The target is an outer membrane efflux protein from Paraburkholderia.

Target sequence: MEVQQYRLDEARQQVGLDVWKSYQALQTGIENVGNAAALLQIAHRSFDAAKRRYAAGVGNMLELLNAQSSLSDANRQRIQVLTDWRAARLDLAAKMGRLEVNDLHVGSH

Starting binder: SRRELAESFVEALETARRARRGNPPRARRALRRAAAIMRRLGRPEIAEIILEPAGSPRISPRELDDLLEFARELV

Computed backbone of the complex, before any changes:
């Protein structure tokens, strides 16, 4: 009896830890989405400034090319972090389902 | 492959640099080829930047050097 109770308690603790880890991963994903949005805004402004400087003859083509490349990288990163955030949401929902069998409505997905 | 396209891009820019003074039409054709390679690499916005100097009959050595420096990041 005590060995069965110890093993059952350990299994319950492990499920709780998995949910907690998935929740922390989701919080990181939310932060990454916010950071990617801020980076994209900065890259847009830098590209617009590089375009104006090049057209005015006070910037060079390398500055313009690098600013465009950074904007493209920021766009690709935004797509990636949105994908990761969606995956983290699904992972948390799966972990929550193992914690509670009838809890299919928690965190509408 | 992506590596082969990046190498062709550098080769097109070097052709444009070599032809700049003695054969400007050849240099312009090489720059159009370089722009086409950027489109094939999924960078149409870079291709448009390459072609913006097309209003000048000559391409400055500085702009070709800028393009070649940028190209080093692709190889």
């Amino acid at each position: 009896m005590e060995v069965q109770q110890y093993r059952l308690d350990e299994a319950r603790q492990q499920v709780g830890l998995d949910v907690w880890k998935s929740y922390q991963a989701l919080q990181t994903g939310i932060e990454n989405v916010g950071n990617a949005a801020a980076l994209l805004q900065i890259a847009h402004r830098s590209f617009d400034a590089a375009k104006r400087r090049y057209a005015a003859g006070v910037g060079n083509m390398l500055e313009l090319l690098n600013a465009q490349s950074s904007l493209s990288d920021a766009n690709r990163q935004r797509i990636q972090v949105l994908t990761d955030w969606r995956a983290a949401r699904l992972d948390l929902a799966a972990k929550m389902g193992r914690l509670e069998v009838n809890d299919l409505h928690v965190g509408s997905h | 492959s992506r590596r082969e396209l990046a190498e062709s891009f550098v080769e097109a820019l070097e052709t444009a640099r070599r032809a700049r003074r003695g054969n400007p039409p050849r240099a312009r054709r090489a720059l159009r080829r370089a722009a086409a390679i950027m489109r094939r690499l999924g960078r149409p916005e870079i291709a448009e930047i390459i072609l913006e100097p097309a209003g000048s009959p000559r391409i400055s050595p500085r702009e070709l050097d800028d393009l070649l420096e940028f190209a080093r990041e692709l190889v």

All structures and outcomes here reflect how a computer model sees the interface, and none comes from an experiment.

## Round 1: E63I and E73Y

Next to the starting design, the E63I/E73Y variant is predicted to bind worse. Binder Glu63 hydrogen-bonds to target Tyr54 and rests against Met61, while binder Glu73 only grazes target Asn66. The variant has no reliable pose. Isoleucine cannot make that hydrogen bond, but either substitution could be responsible.

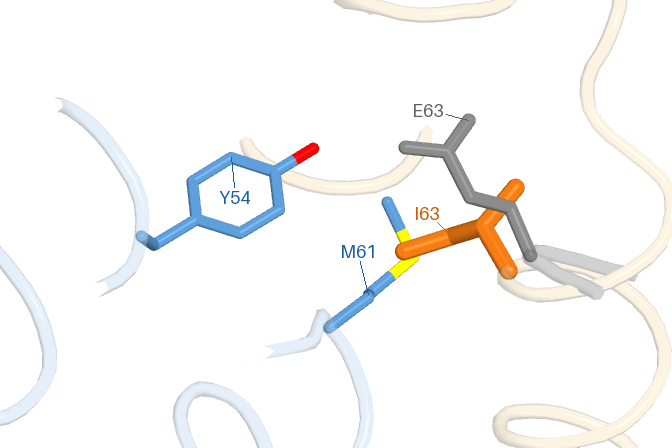
E63I near target Tyr54 and Met61, overlaid on the earlier pose, with the old side chain gray, the new one orange and target residues blue. Each close-up shows one of several predicted models, with close polar atoms joined by dashes; the text follows the consensus of the predictions, so the two can differ.

## Round 2: F70D and E73H

With F70D and E73H, the binder is expected to bind worse. Binder Phe70 lies against target Leu65 and Ser69, and the variant cannot be placed confidently. A charged aspartate probably suits that leucine poorly, though His73 may contribute.

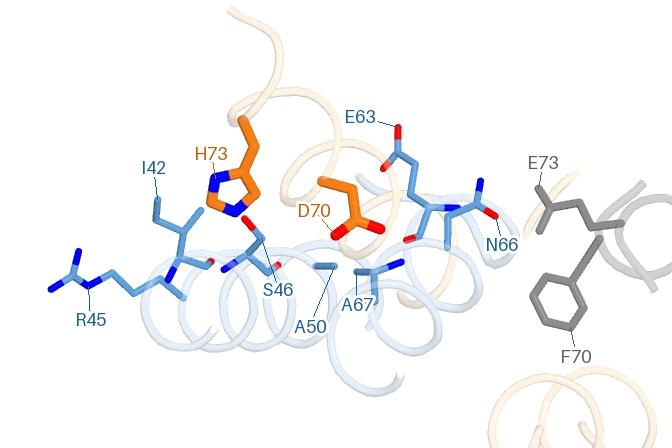
F70D and E73H overlaid on the earlier pose, with target residues including Glu63, Asn66 and Ala67.

## Round 3: P53V

Carrying P53V, the modelled complex appears more stable than the starting one. Pro53, in binder helix 3, has no consistent target contact, whereas valine reaches target Met61. The added nonpolar contact may help, as may removing a proline from a helix. This becomes the working design.

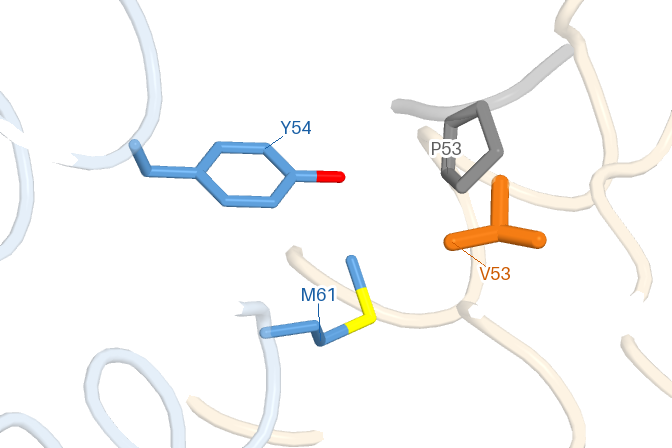
P53V with target Tyr54 and Met61.

## Round 4: D66E and L67R

Following D66E and L67R, predicted binding is severely impaired. In binder helix 4, Asp66 hydrogen-bonds to the backbone of target Met61 and Leu62, and Leu67 sits against target Met61 and Leu65. No dependable pose remains. Glutamate may overreach the backbone, and arginine brings charge to a hydrophobic patch.

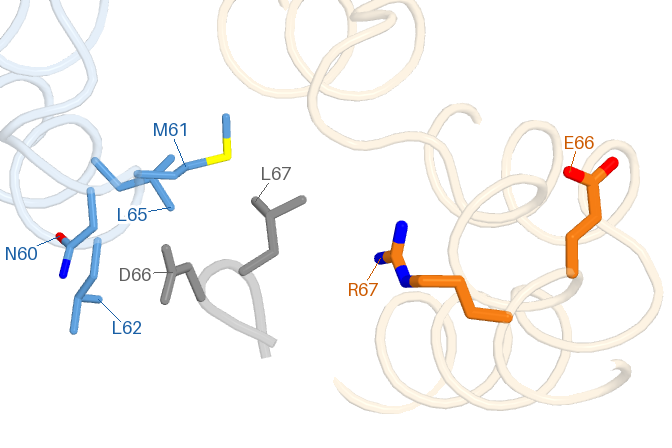
D66E and L67R overlaid on the earlier pose, with target Asn60, Met61, Leu62 and Leu65.

## Round 5: E63W and D66M

Next to the working design, the E63W/D66M variant is predicted to bind far worse. Its placement is uncertain. Both binder carboxylates are gone, and losing their hydrogen bonds to target Tyr54 and the Met61–Leu62 backbone is a plausible cause.

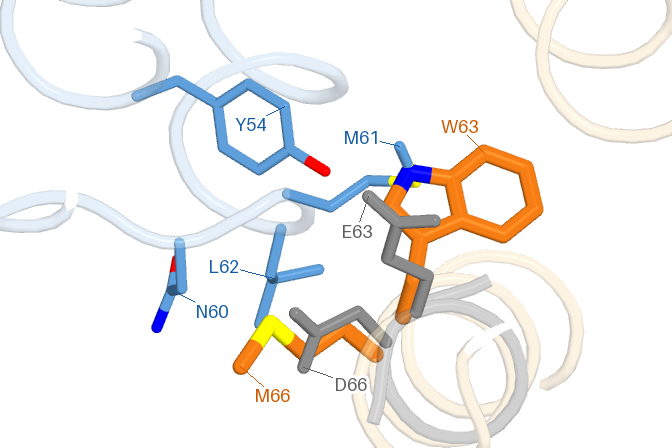
E63W and D66M overlaid on the earlier pose, with target Tyr54, Asn60, Met61 and Leu62.

## Round 6: L67V

If L67V is made, the binder is expected to bind better. Valine touches target Met61 and Leu65 just as leucine does, so the contacts do not explain the gain. The smaller side chain may simply fit more easily. Val67 joins the working design.

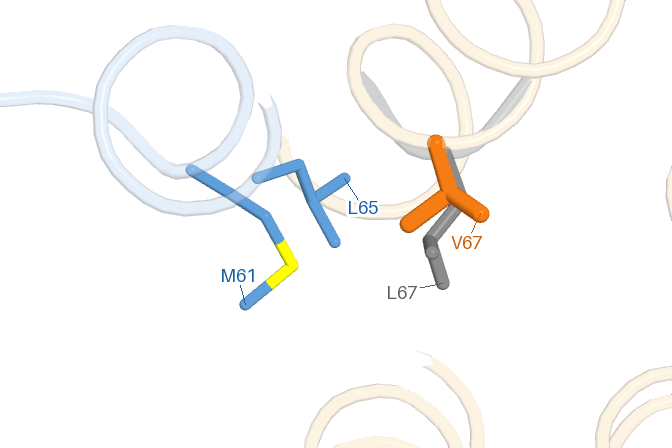
L67V with target Met61 and Leu65.

## Round 7: E63M

Carrying E63M, the modelled complex appears much less stable than the working design. Methionine still touches target Tyr54 but loses the hydrogen bond to it and the contact with Met61. The pose shifts: binder Ile49 gains target Phe47, while binder Arg43 and Glu45 lose hydrogen bonds to target Ser69 and Ser72. The carboxylate at binder position 63 seems to hold the interface in register.

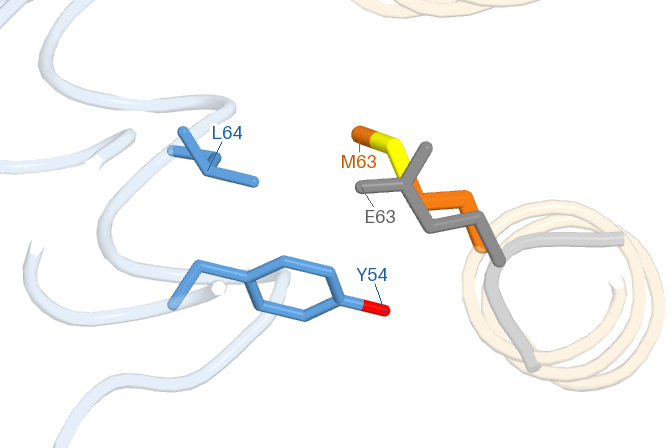
E63M with target Tyr54 and Leu64, the old binder overlaid on the new pose.

## Round 8: L64A

Following L64A, computed binding is greatly impaired. Binder Leu64 has no regular contact with the target, yet the alanine variant lacks a trustworthy pose. Interface contacts cannot explain this; the leucine may support the binder's own fold.

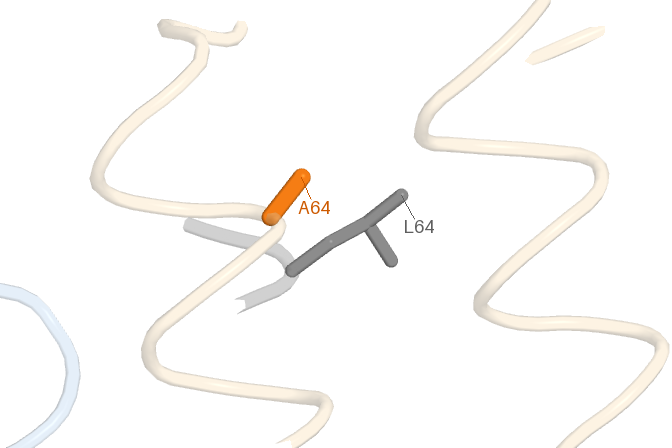
L64A, with no target residue close enough to draw.

## Round 9: S56R and E63D

Next to the working design, the S56R/E63D variant is predicted to bind better. In a binder loop, Ser56 has no lasting target contact, whereas arginine lies against target Tyr54 and hydrogen-bonds to it. The shorter Asp63 keeps glutamate's hydrogen bond to Tyr54 and its packing with Tyr54 and Met61. Binder Val53 and Val67 lose their packing against target Met61. Both substitutions are carried forward, their separate effects unknown.

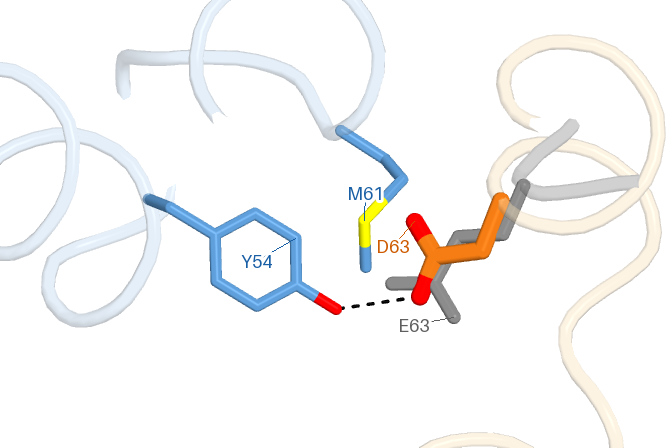
E63D with target Tyr54 and Met61.

## Round 10: V53G and F70H

With V53G and F70H, the binder is expected to bind far worse. Binder position 53 makes only marginal contact before and after, while His70 trades target Leu65 and Ser69 for Leu62. Binder Val67 also loses Leu65, and binder Asp66 loses target Met61, despite new contacts elsewhere. Uncovering Leu65 may be costly, and glycine may loosen helix 3.

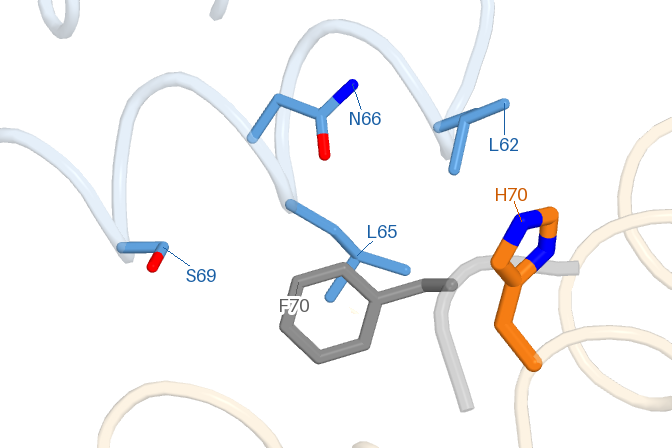
F70H with target Leu62, Leu65, Asn66 and Ser69.

## Round 11: I46M and F70Y

Carrying I46M and F70Y, the modelled complex appears less stable than the working design. Met46, in binder helix 3, keeps isoleucine's contacts with target Leu65 and Gln68. Binder Tyr70 keeps target Leu65 but loses Ser69. These small differences do not identify a cause.

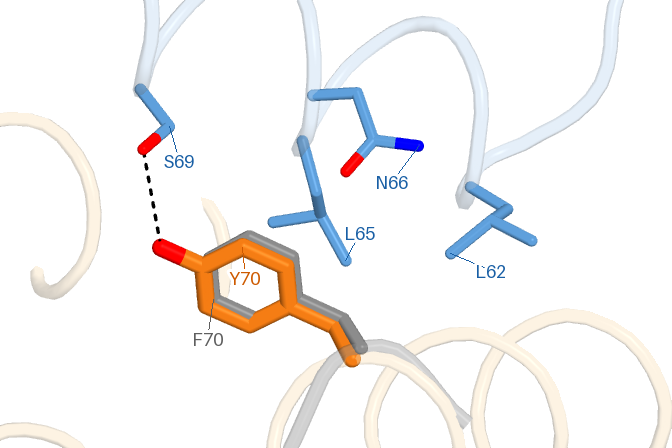
F70Y with target Leu62, Leu65, Asn66 and Ser69.

## Round 12: F70Y

Following F70Y alone, predicted binding is about unchanged. The ring still covers target Leu65 and Ser69, and its hydroxyl offers a hydrogen bond to Ser69 without evident benefit. The previous loss therefore points to I46M, alone or in combination; flexible methionine may fit less snugly than branched isoleucine. Phe70 stays.

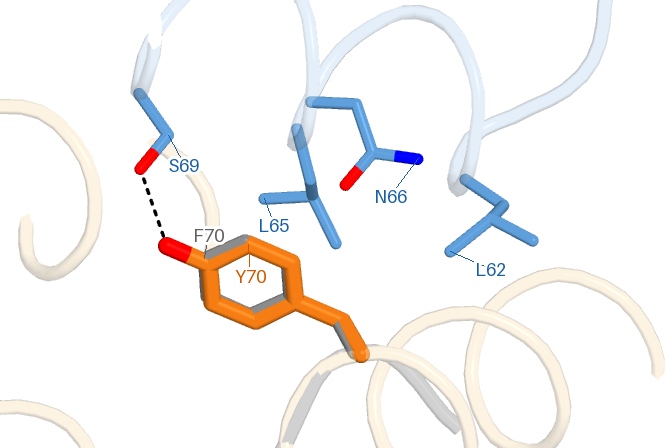
F70Y alone, with target Leu62, Leu65, Asn66 and Ser69.

## Round 13: R43E and E45G

Next to the working design, the R43E/E45G variant is predicted to bind better. Arg43, in a binder loop, hydrogen-bonds to target Ser69 but sits near the like-charged Arg76. Glutamate forms a salt bridge with Arg76 and a hydrogen bond to Ser72, although target Asp73 is close. Binder Gly45 gives up glutamate's bond to Ser72 and most contact with target Gln68. Binder Ile46 gains target Ser69, and binder Val67 regains target Met61. The charge reversal is a plausible but unisolated cause. Both substitutions are kept.

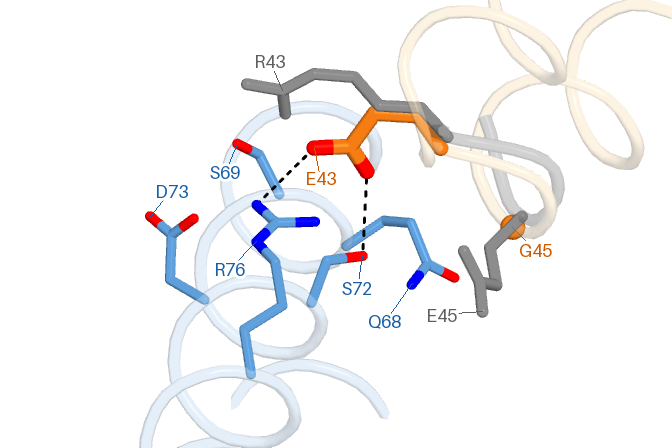
R43E and E45G with target Gln68, Ser69, Ser72, Asp73 and Arg76.

## Round 14: E69L

If E69L is made, the binder is expected to bind about equally well. Either side chain rests on target Leu62, so extra hydrophobicity apparently adds little here. Binder Asp66 recovers a hydrogen bond to the Leu62 backbone, while binder Ile46 loses target Ser69. Glu69 stays.

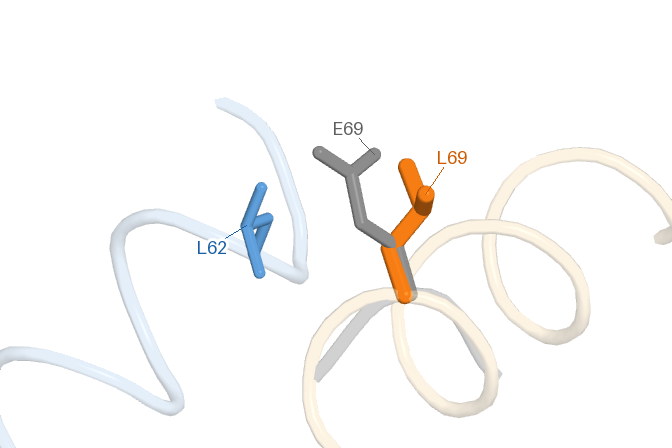
E69L with target Leu62.

## Round 15: R56V and D63Y

Carrying R56V and D63Y, the modelled complex appears far less stable than the working design. Binder Val56 makes no consistent target contact, and binder Tyr63 lies against target Tyr54 and Met61 without hydrogen bonding. Both bonds to Tyr54 disappear, and aromatic packing seems unable to replace them.

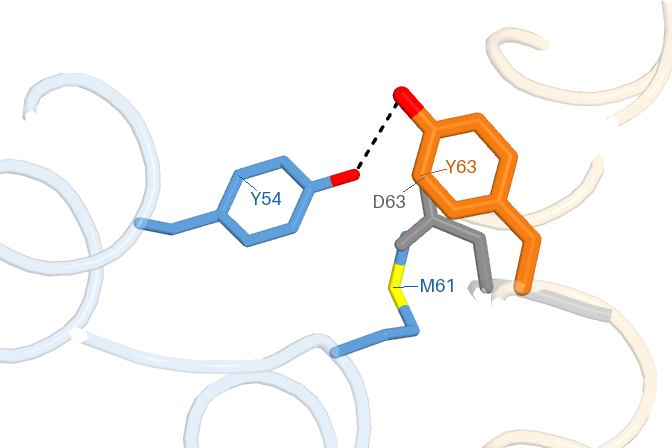
D63Y with target Tyr54 and Met61.

## Round 16: G45A and V67P

Following G45A and V67P, computed binding is impaired. Binder Ala45 adds packing against target Gln68, and binder Pro67 retains target Met61 and Leu65. However, binder Asp63 loses its hold on target Tyr54 and Met61. Proline may distort helix 4 a turn away from that aspartate.

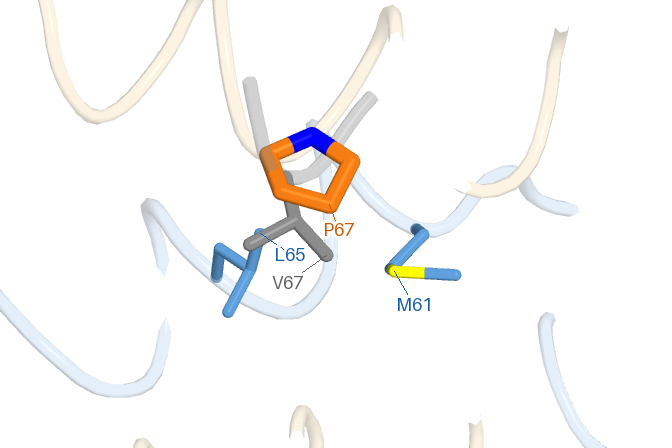
V67P with target Met61 and Leu65.

## Round 17: E43D and D63Y

Next to the working design, the E43D/D63Y variant is predicted to bind worse. Binder Asp43 keeps the hydrogen bond to target Ser72 but loses the salt bridge with Arg76, probably for lack of reach. Binder Tyr63 again touches target Tyr54 without hydrogen bonding. Either loss could matter.

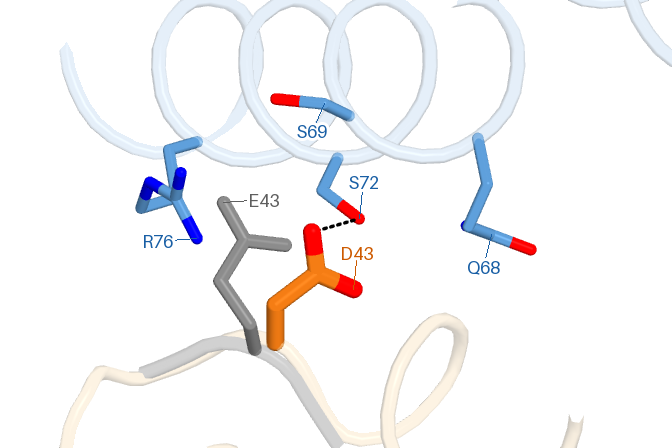
E43D with target Gln68, Ser69, Ser72 and Arg76.

## Round 18: R56N

With R56N, the binder is expected to bind about equally well. Asparagine loses arginine's hydrogen bond to target Tyr54 and makes no stable contact. That bond thus looks dispensable while binder Asp63 is present, suggesting that position 63 matters more in round 15. Arg56 stays.

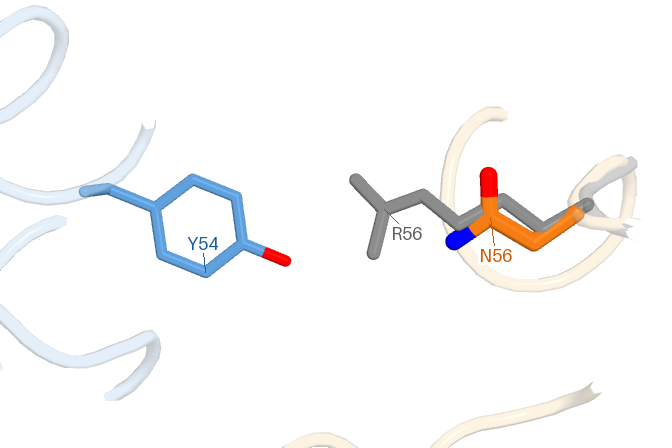
R56N with target Tyr54.

## The final design

The best design comes from round 13 and carries R43E, E45G, P53V, S56R, E63D and L67V. It has a confidently modelled interface and is predicted to bind far better than the start.

Final binder: SRRELAESFVEALETARRARRGNPPRARRALRRAAAIMRRLGEPGIAEIILEVAGRPRISPRDLDDVLEFARELV

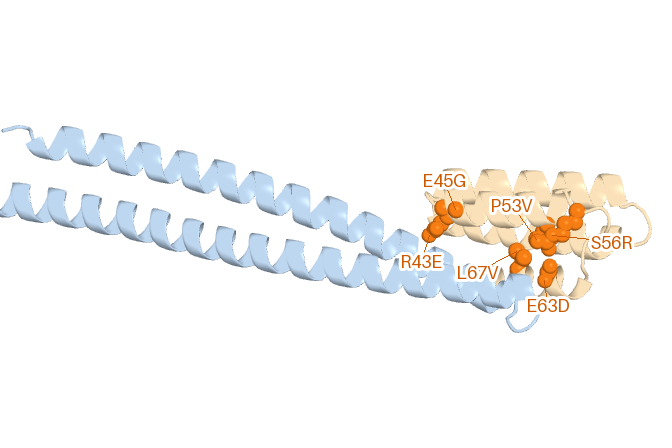
The whole final complex, with the target pale blue, the binder pale orange and side chains that differ from the start as orange spheres.

The predictions favor a hydrophobic center with polar anchors around it. Binder Ile46, Ile49, Val67 and Phe70 surround target Leu65, with Ile49 and Val67 also reaching Met61. Isoleucine is favored at binder position 46, valine at 53 and 67, and phenylalanine or tyrosine at 70.

At one end, the favored anchors are carboxylates: binder Asp63 for target Tyr54 and binder Asp66 for the target backbone at Met61. At the other, binder Glu43, kept together with Gly45, reaches target Ser72 and Arg76. Binder positions 56 and 69 tolerate some change.

The predictions argue against replacing the carboxylate at binder position 63 with a hydrophobic or aromatic group, and against trimming binder Leu64 to alanine. On weaker evidence from paired substitutions, they also discourage methionine at 46, charge or proline at 67, aspartate or histidine at 70, and positive charge facing target Arg76.